The binder covers a surface of a bacterial DUF211 domain-containing protein that is formed mainly by strands, with an adjoining helix and a loop. This surface presents a mixture of hydrophobic, polar and acidic side chains.

Target sequence: MESVKRVVLDVLKPHQPNALEFSKAIAEVGNDYRVKLTVVEVDENTETLQIEIIGSSIDFEAVQATITSLGGSLHSIDEVEVLSEEDTE

Starting minibinder, 67 residues: SPVRSMTEMLELTQRFHAAKRELRARPSKREALAWARRNIERAAGAGDEDAVDLYSDLLRRARRMPQ

All structures and effects on binding are computed rather than measured. Each mutant carries substitutions in the binder and is compared with the parent sequence, the best design up to that point.

## Mutant 1: T13->S

With T13->S on the binder, predicted affinity increases greatly. In helix 1, serine lies against target S76 and hydrogen-bonds to the backbone of target I77, just as threonine does. Elsewhere, binder R64 gains contact with target E41. Removing the methyl group may let the helix settle more comfortably, although the contacts do not explain so large a gain. This mutant becomes the parent sequence.

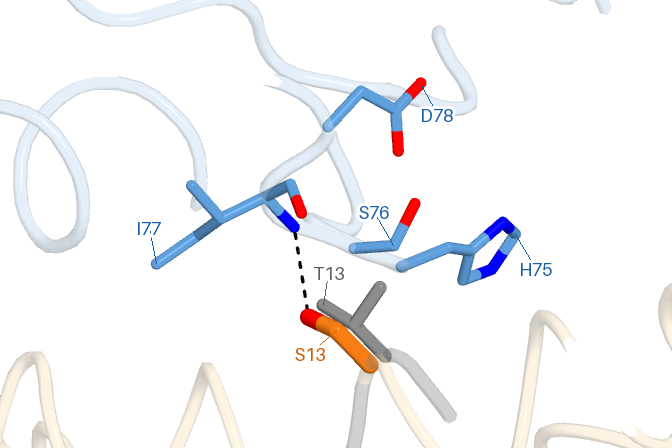
T13->S beside target H75, S76, I77 and D78, with the old side chain gray, the new one orange and target residues blue. Dashes in these pictures mark polar contacts in a single prediction; the text goes by what most predictions agree on, which may be fewer bonds.

## Mutant 2: M6->F and D57->E

Were the binder to take on M6->F and D57->E, the expected result would be much better binding. In helix 1, phenylalanine keeps methionine's contacts with target V4 and F60 and adds V7, I77 and V80. In helix 3, glutamate rests against target H75, as aspartate does. Binder M9 gains contact with target S76, while binder K20 loses its salt bridge to target D10. Fuller hydrophobic packing is a plausible cause, but neither substitution is tested alone. Both are carried forward.

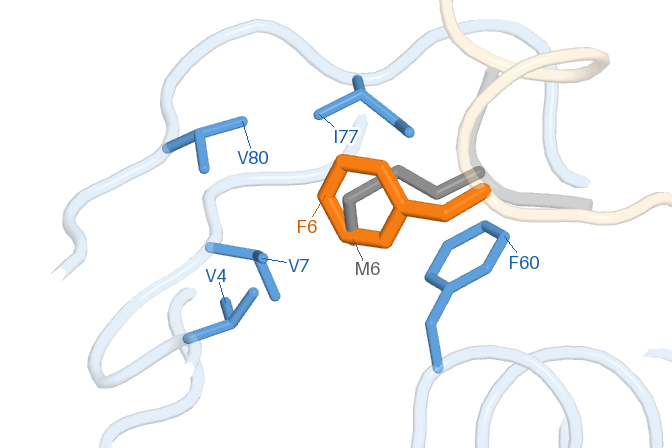
M6->F with target V4, V7, F60, I77 and V80.

## Mutant 3: F6->A

In a word, the prediction for F6->A is worse. Of the hydrophobic target residues that the ring touches, alanine reaches only F60, suggesting that this patch needs a bulky partner. F6 is retained.

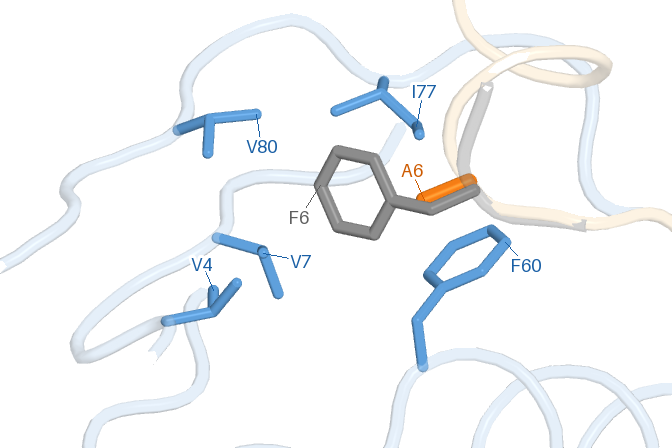
F6->A with target V4, V7, F60, I77 and V80.

## Mutant 4: H17->Y

The H17->Y mutant is predicted to bind the target less well. Tyrosine preserves the hydrogen bond from helix 1 to target D78 but gives up histidine's contact with target S76. The larger ring may fit less neatly against the strand, and the binder keeps H17.

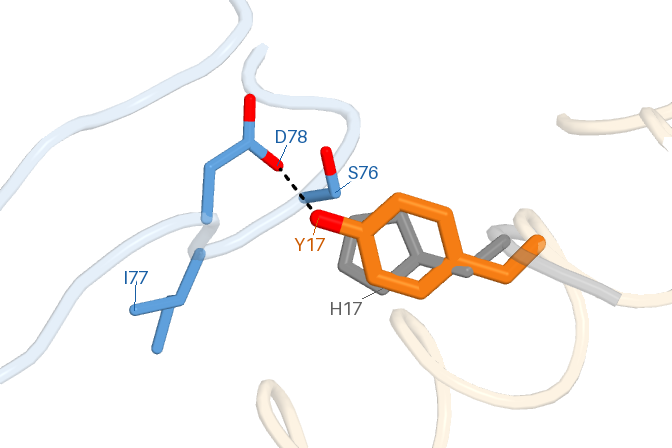
H17->Y near target S76, I77 and D78.

## Mutant 5: S13->N

The S13->N mutant shows much poorer computed binding. No reliable bound arrangement emerges, so new contacts cannot be assigned. Asparagine may be too large for the space where serine meets target S76 and the I77 backbone. S13 stays.

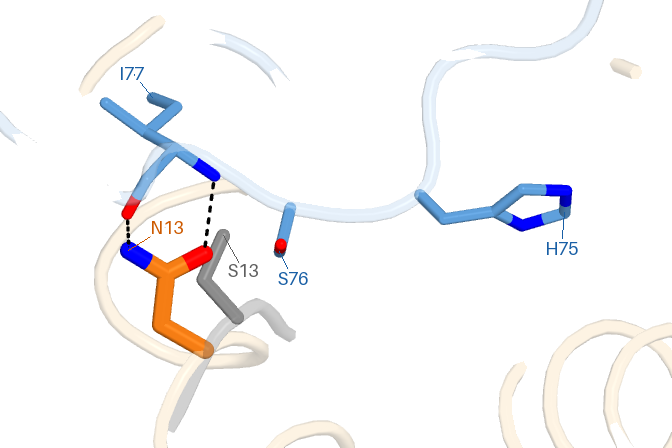
S13->N with target H75, S76 and I77.

## Mutant 6: R4->S

The R4->S substitution is predicted to hurt binding. In the binder's N-terminal loop, R4 makes a backbone hydrogen bond to target Q64, whereas serine forms no persistent contact. Serine has the same backbone groups, so the effect is probably indirect, perhaps through loop conformation. The parent sequence is unchanged.

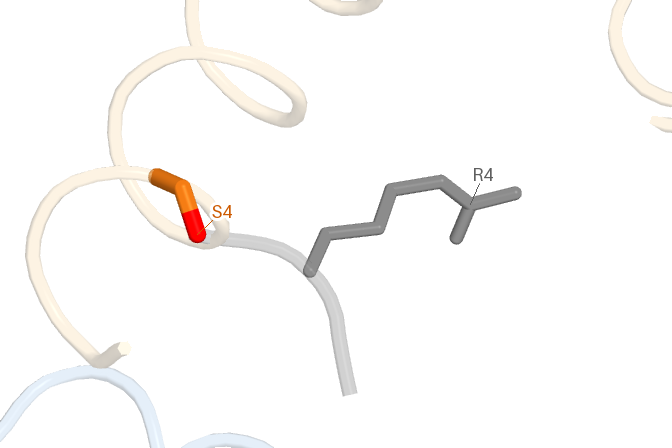
R4->S, with the old binder superimposed on the new pose and no target residue near enough to draw.

## Mutant 7: R61->K

With R61->K on the binder, predicted affinity falls sharply. Arginine in helix 3 forms a salt bridge with target D10, whereas lysine only grazes target E41. Binder R60 also loses its hydrogen bond to target T48. Positive charge alone appears insufficient without arginine's reach and branched tip, and R61 is kept.

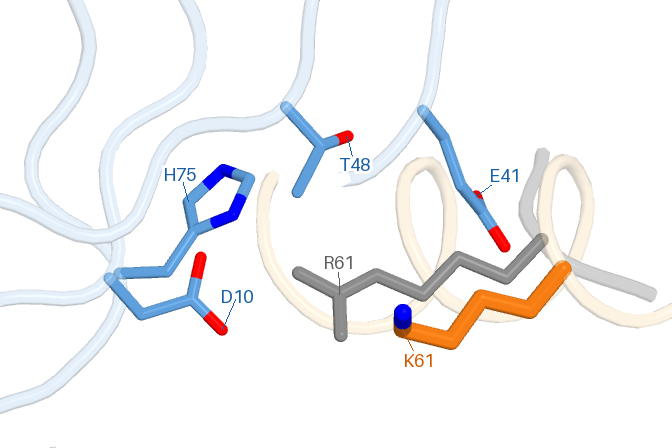
R61->K with target D10, E41, T48 and H75.

## Mutant 8: H17->M

Were the binder to adopt H17->M, weaker binding would be expected. Methionine only brushes target I77 and D78, losing histidine's contact with S76 and hydrogen bond to D78. Binder S13 gains packing against target I77 and binder K20 regains its salt bridge to target D10, but these apparently do not compensate. H17 remains.

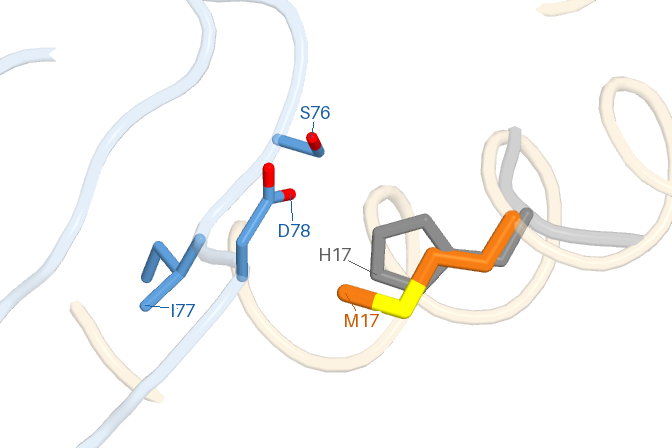
H17->M near target S76, I77 and D78.

## Mutant 9: R4->K

The predicted effect of R4->K is best summed up as neutral. Lysine preserves the backbone hydrogen bond to target Q64. Set beside the serine result, this suggests that either long, basic side chain can support the loop. With no clear gain, the parent sequence stands.

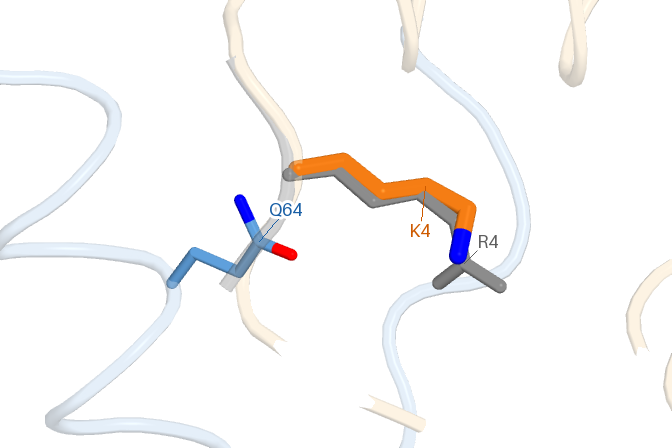
R4->K beside target Q64.

## Mutant 10: R60->Y

As modelled, the R60->Y mutant binds the target far more weakly. From helix 3, arginine lies against target L12, forms a salt bridge with D43 and hydrogen-bonds to T48. Tyrosine touches target L12 and D43 and hydrogen-bonds to D43 and T46, while binder H17 loses contact with target S76. Neutral hydrogen bonds seem a poor replacement for the charge pair. R60 is retained.

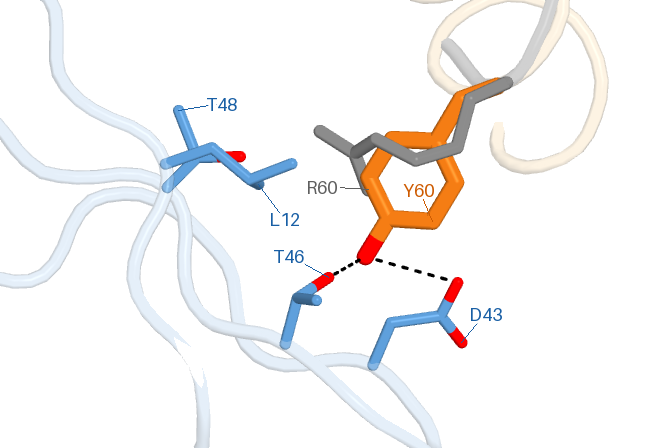
R60->Y with target L12, D43, T46 and T48.

## Mutant 11: E57->S

The E57->S mutant shows markedly poorer predicted binding. Serine trades glutamate's packing against target H75 for a hydrogen bond, and the bond between binder R60 and target T48 disappears. Both aspartate and glutamate rest against this histidine, so their greater size or negative charge may matter. E57 stays.

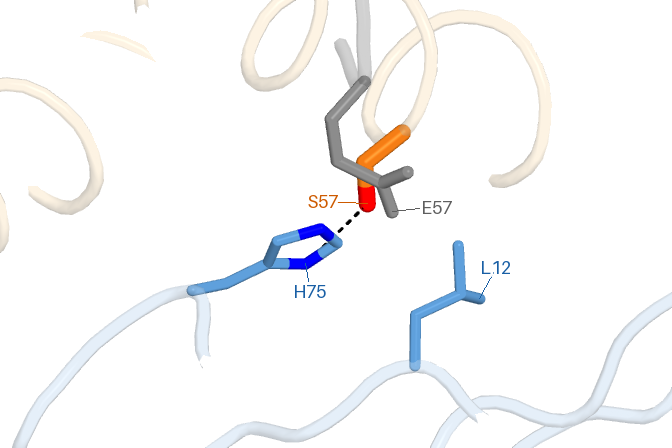
E57->S beside target L12 and H75.

## Mutant 12: R61->H

The R61->H substitution is expected to hurt binding severely. Histidine loses the salt bridge to target D10 and finds no lasting partner. Binder F16, H17 and R60 also lose their respective contacts with target H75, S76 and T48. Arginine, which is kept, may therefore help seat both helices.

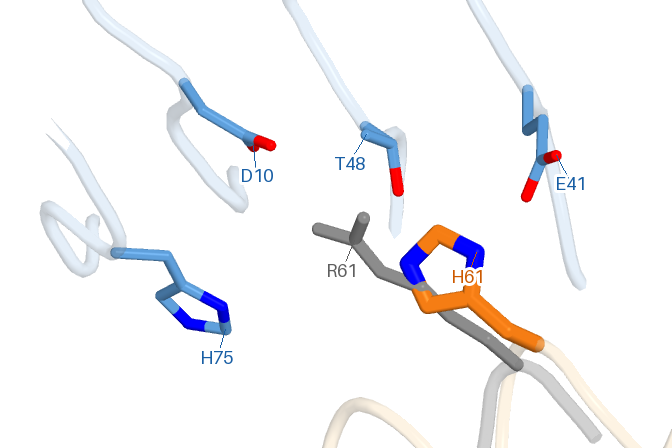
R61->H with target D10, E41, T48 and H75.

## Mutant 13: F16->N

With F16->N on the binder, computed affinity drops steeply. The phenylalanine in helix 1 lies across target H75 and S76, whereas asparagine offers only a hydrogen bond to the H75 backbone. Broad contact from a ring appears more valuable here than that polar link. F16 remains.

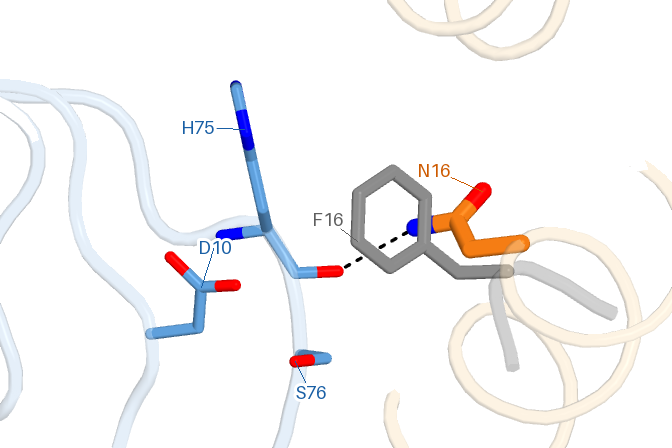
F16->N near target D10, H75 and S76.

## Mutant 14: F6->L and R60->M

Were the binder to carry F6->L and R60->M, the predicted result would be reduced binding. Leucine keeps contact with target F60 but loses V4, V7, I77 and V80. Methionine only skims target L12, D43 and T46, without arginine's salt bridge or hydrogen bond. Either loss could contribute, and neither substitution is adopted.

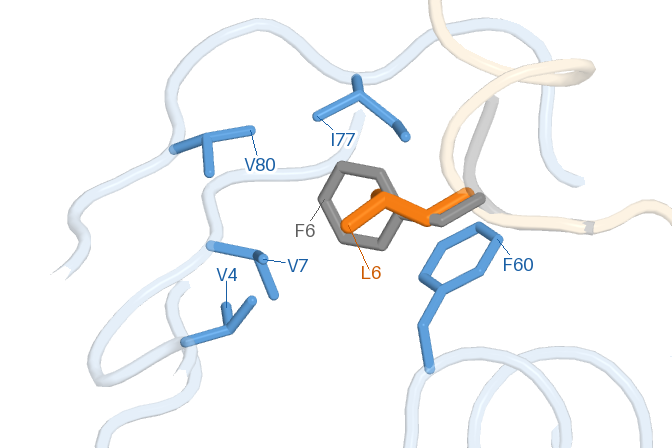
F6->L with target V4, V7, F60, I77 and V80.

## Mutant 15: P2->A and L10->D

In brief, the prediction for P2->A with L10->D is much worse. Loop position 2 makes only glancing contact with target Q64 as either residue. In helix 1, aspartate largely forfeits leucine's packing against target I77. Binder F6 also loses target V7, and binder R60 loses its polar links to target D43 and T48. A charge beside the hydrophobic patch is the likelier cause, though the substitutions are not separated. Both are discarded.

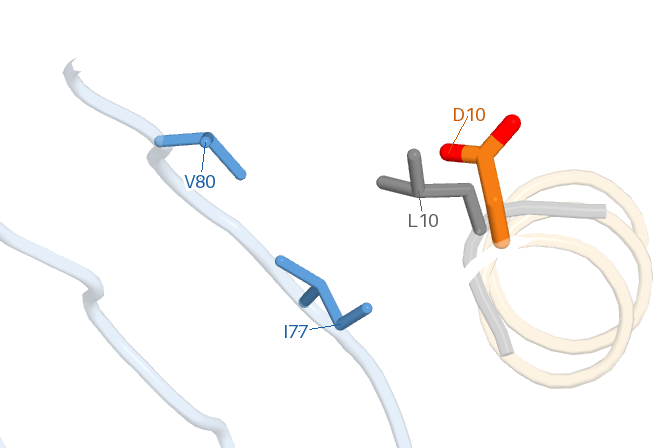
L10->D beside target I77 and V80.

## Mutant 16: M9->H

The M9->H mutant is expected to bind the target much less well. Methionine in helix 1 touches target F60 and the strand from L74 to I77. Histidine adds packing and a hydrogen bond with target Q64 but loses H75 and S76. Binder H17 also parts from target S76, and binder R60 loses its bond to target T48. A rigid polar ring may follow this surface less closely than a flexible nonpolar chain. M9 is kept.

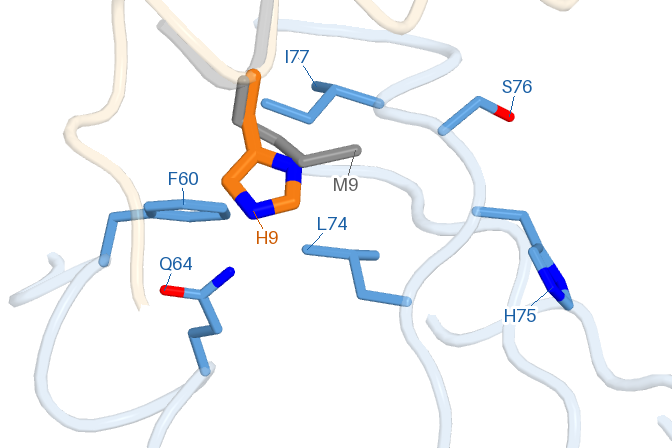
M9->H with target F60, Q64 and L74 through I77.

## Mutant 17: M9->Y and S13->Q

The mutant combining M9->Y and S13->Q shows far poorer predicted binding. Its placement on the target is too uncertain to describe contacts. Both substitutions enlarge side chains that meet target S76 and I77 in the parent sequence, so crowding is plausible, but neither can be singled out. Neither is carried forward.

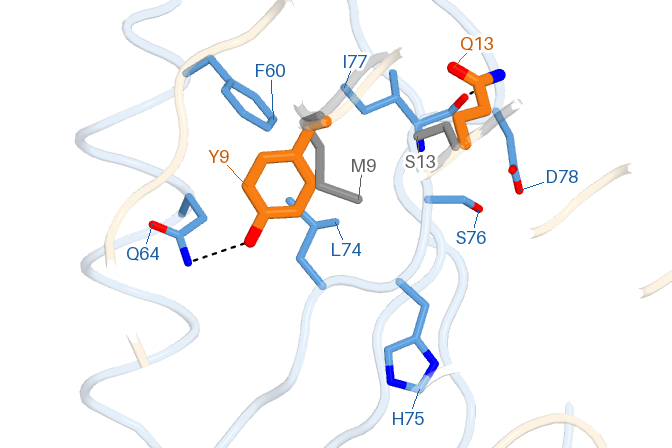
M9->Y and S13->Q with target F60, Q64 and L74 through D78.

## The resulting design

The best design carries M6->F, T13->S and D57->E. Its interface is modelled with confidence, and it is predicted to bind far better than the starting design.

Final sequence: SPVRSFTEMLELSQRFHAAKRELRARPSKREALAWARRNIERAAGAGDEDAVDLYSELLRRARRMPQ

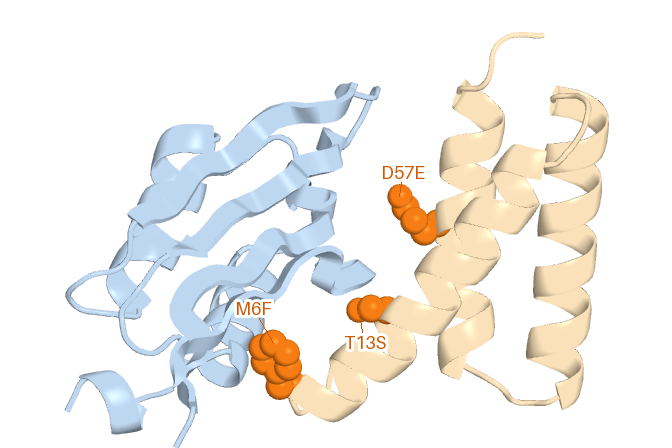
The final complex, with the target pale blue, the binder pale orange and side chains that differ from the start as orange spheres.

Along binder helix 1, the predictions favor close nonpolar packing: a large aromatic at position 6 for the patch around target F60, a flexible methionine at 9 and probably a hydrophobic residue at 10. They also favor a small serine at 13 against the target I77 backbone, phenylalanine at 16 over target H75 and S76, and histidine at 17 reaching target S76 and D78.

In binder helix 3, the favored residues are glutamate at 57 against target H75 and arginines at 60 and 61, paired with target D43 and D10, respectively. Binder R64 forms salt bridges with target E41 and D43, although no mutant tests it. Binder loop position 4 accepts arginine or lysine.

The predictions argue against shrinking binder positions 4, 6, 16 or 57, enlarging position 13, placing polar groups at 9 or 10, or replacing the arginines at 60 and 61. On this surface, they consistently favor keeping existing packing and salt bridges over trading them for a new hydrogen bond.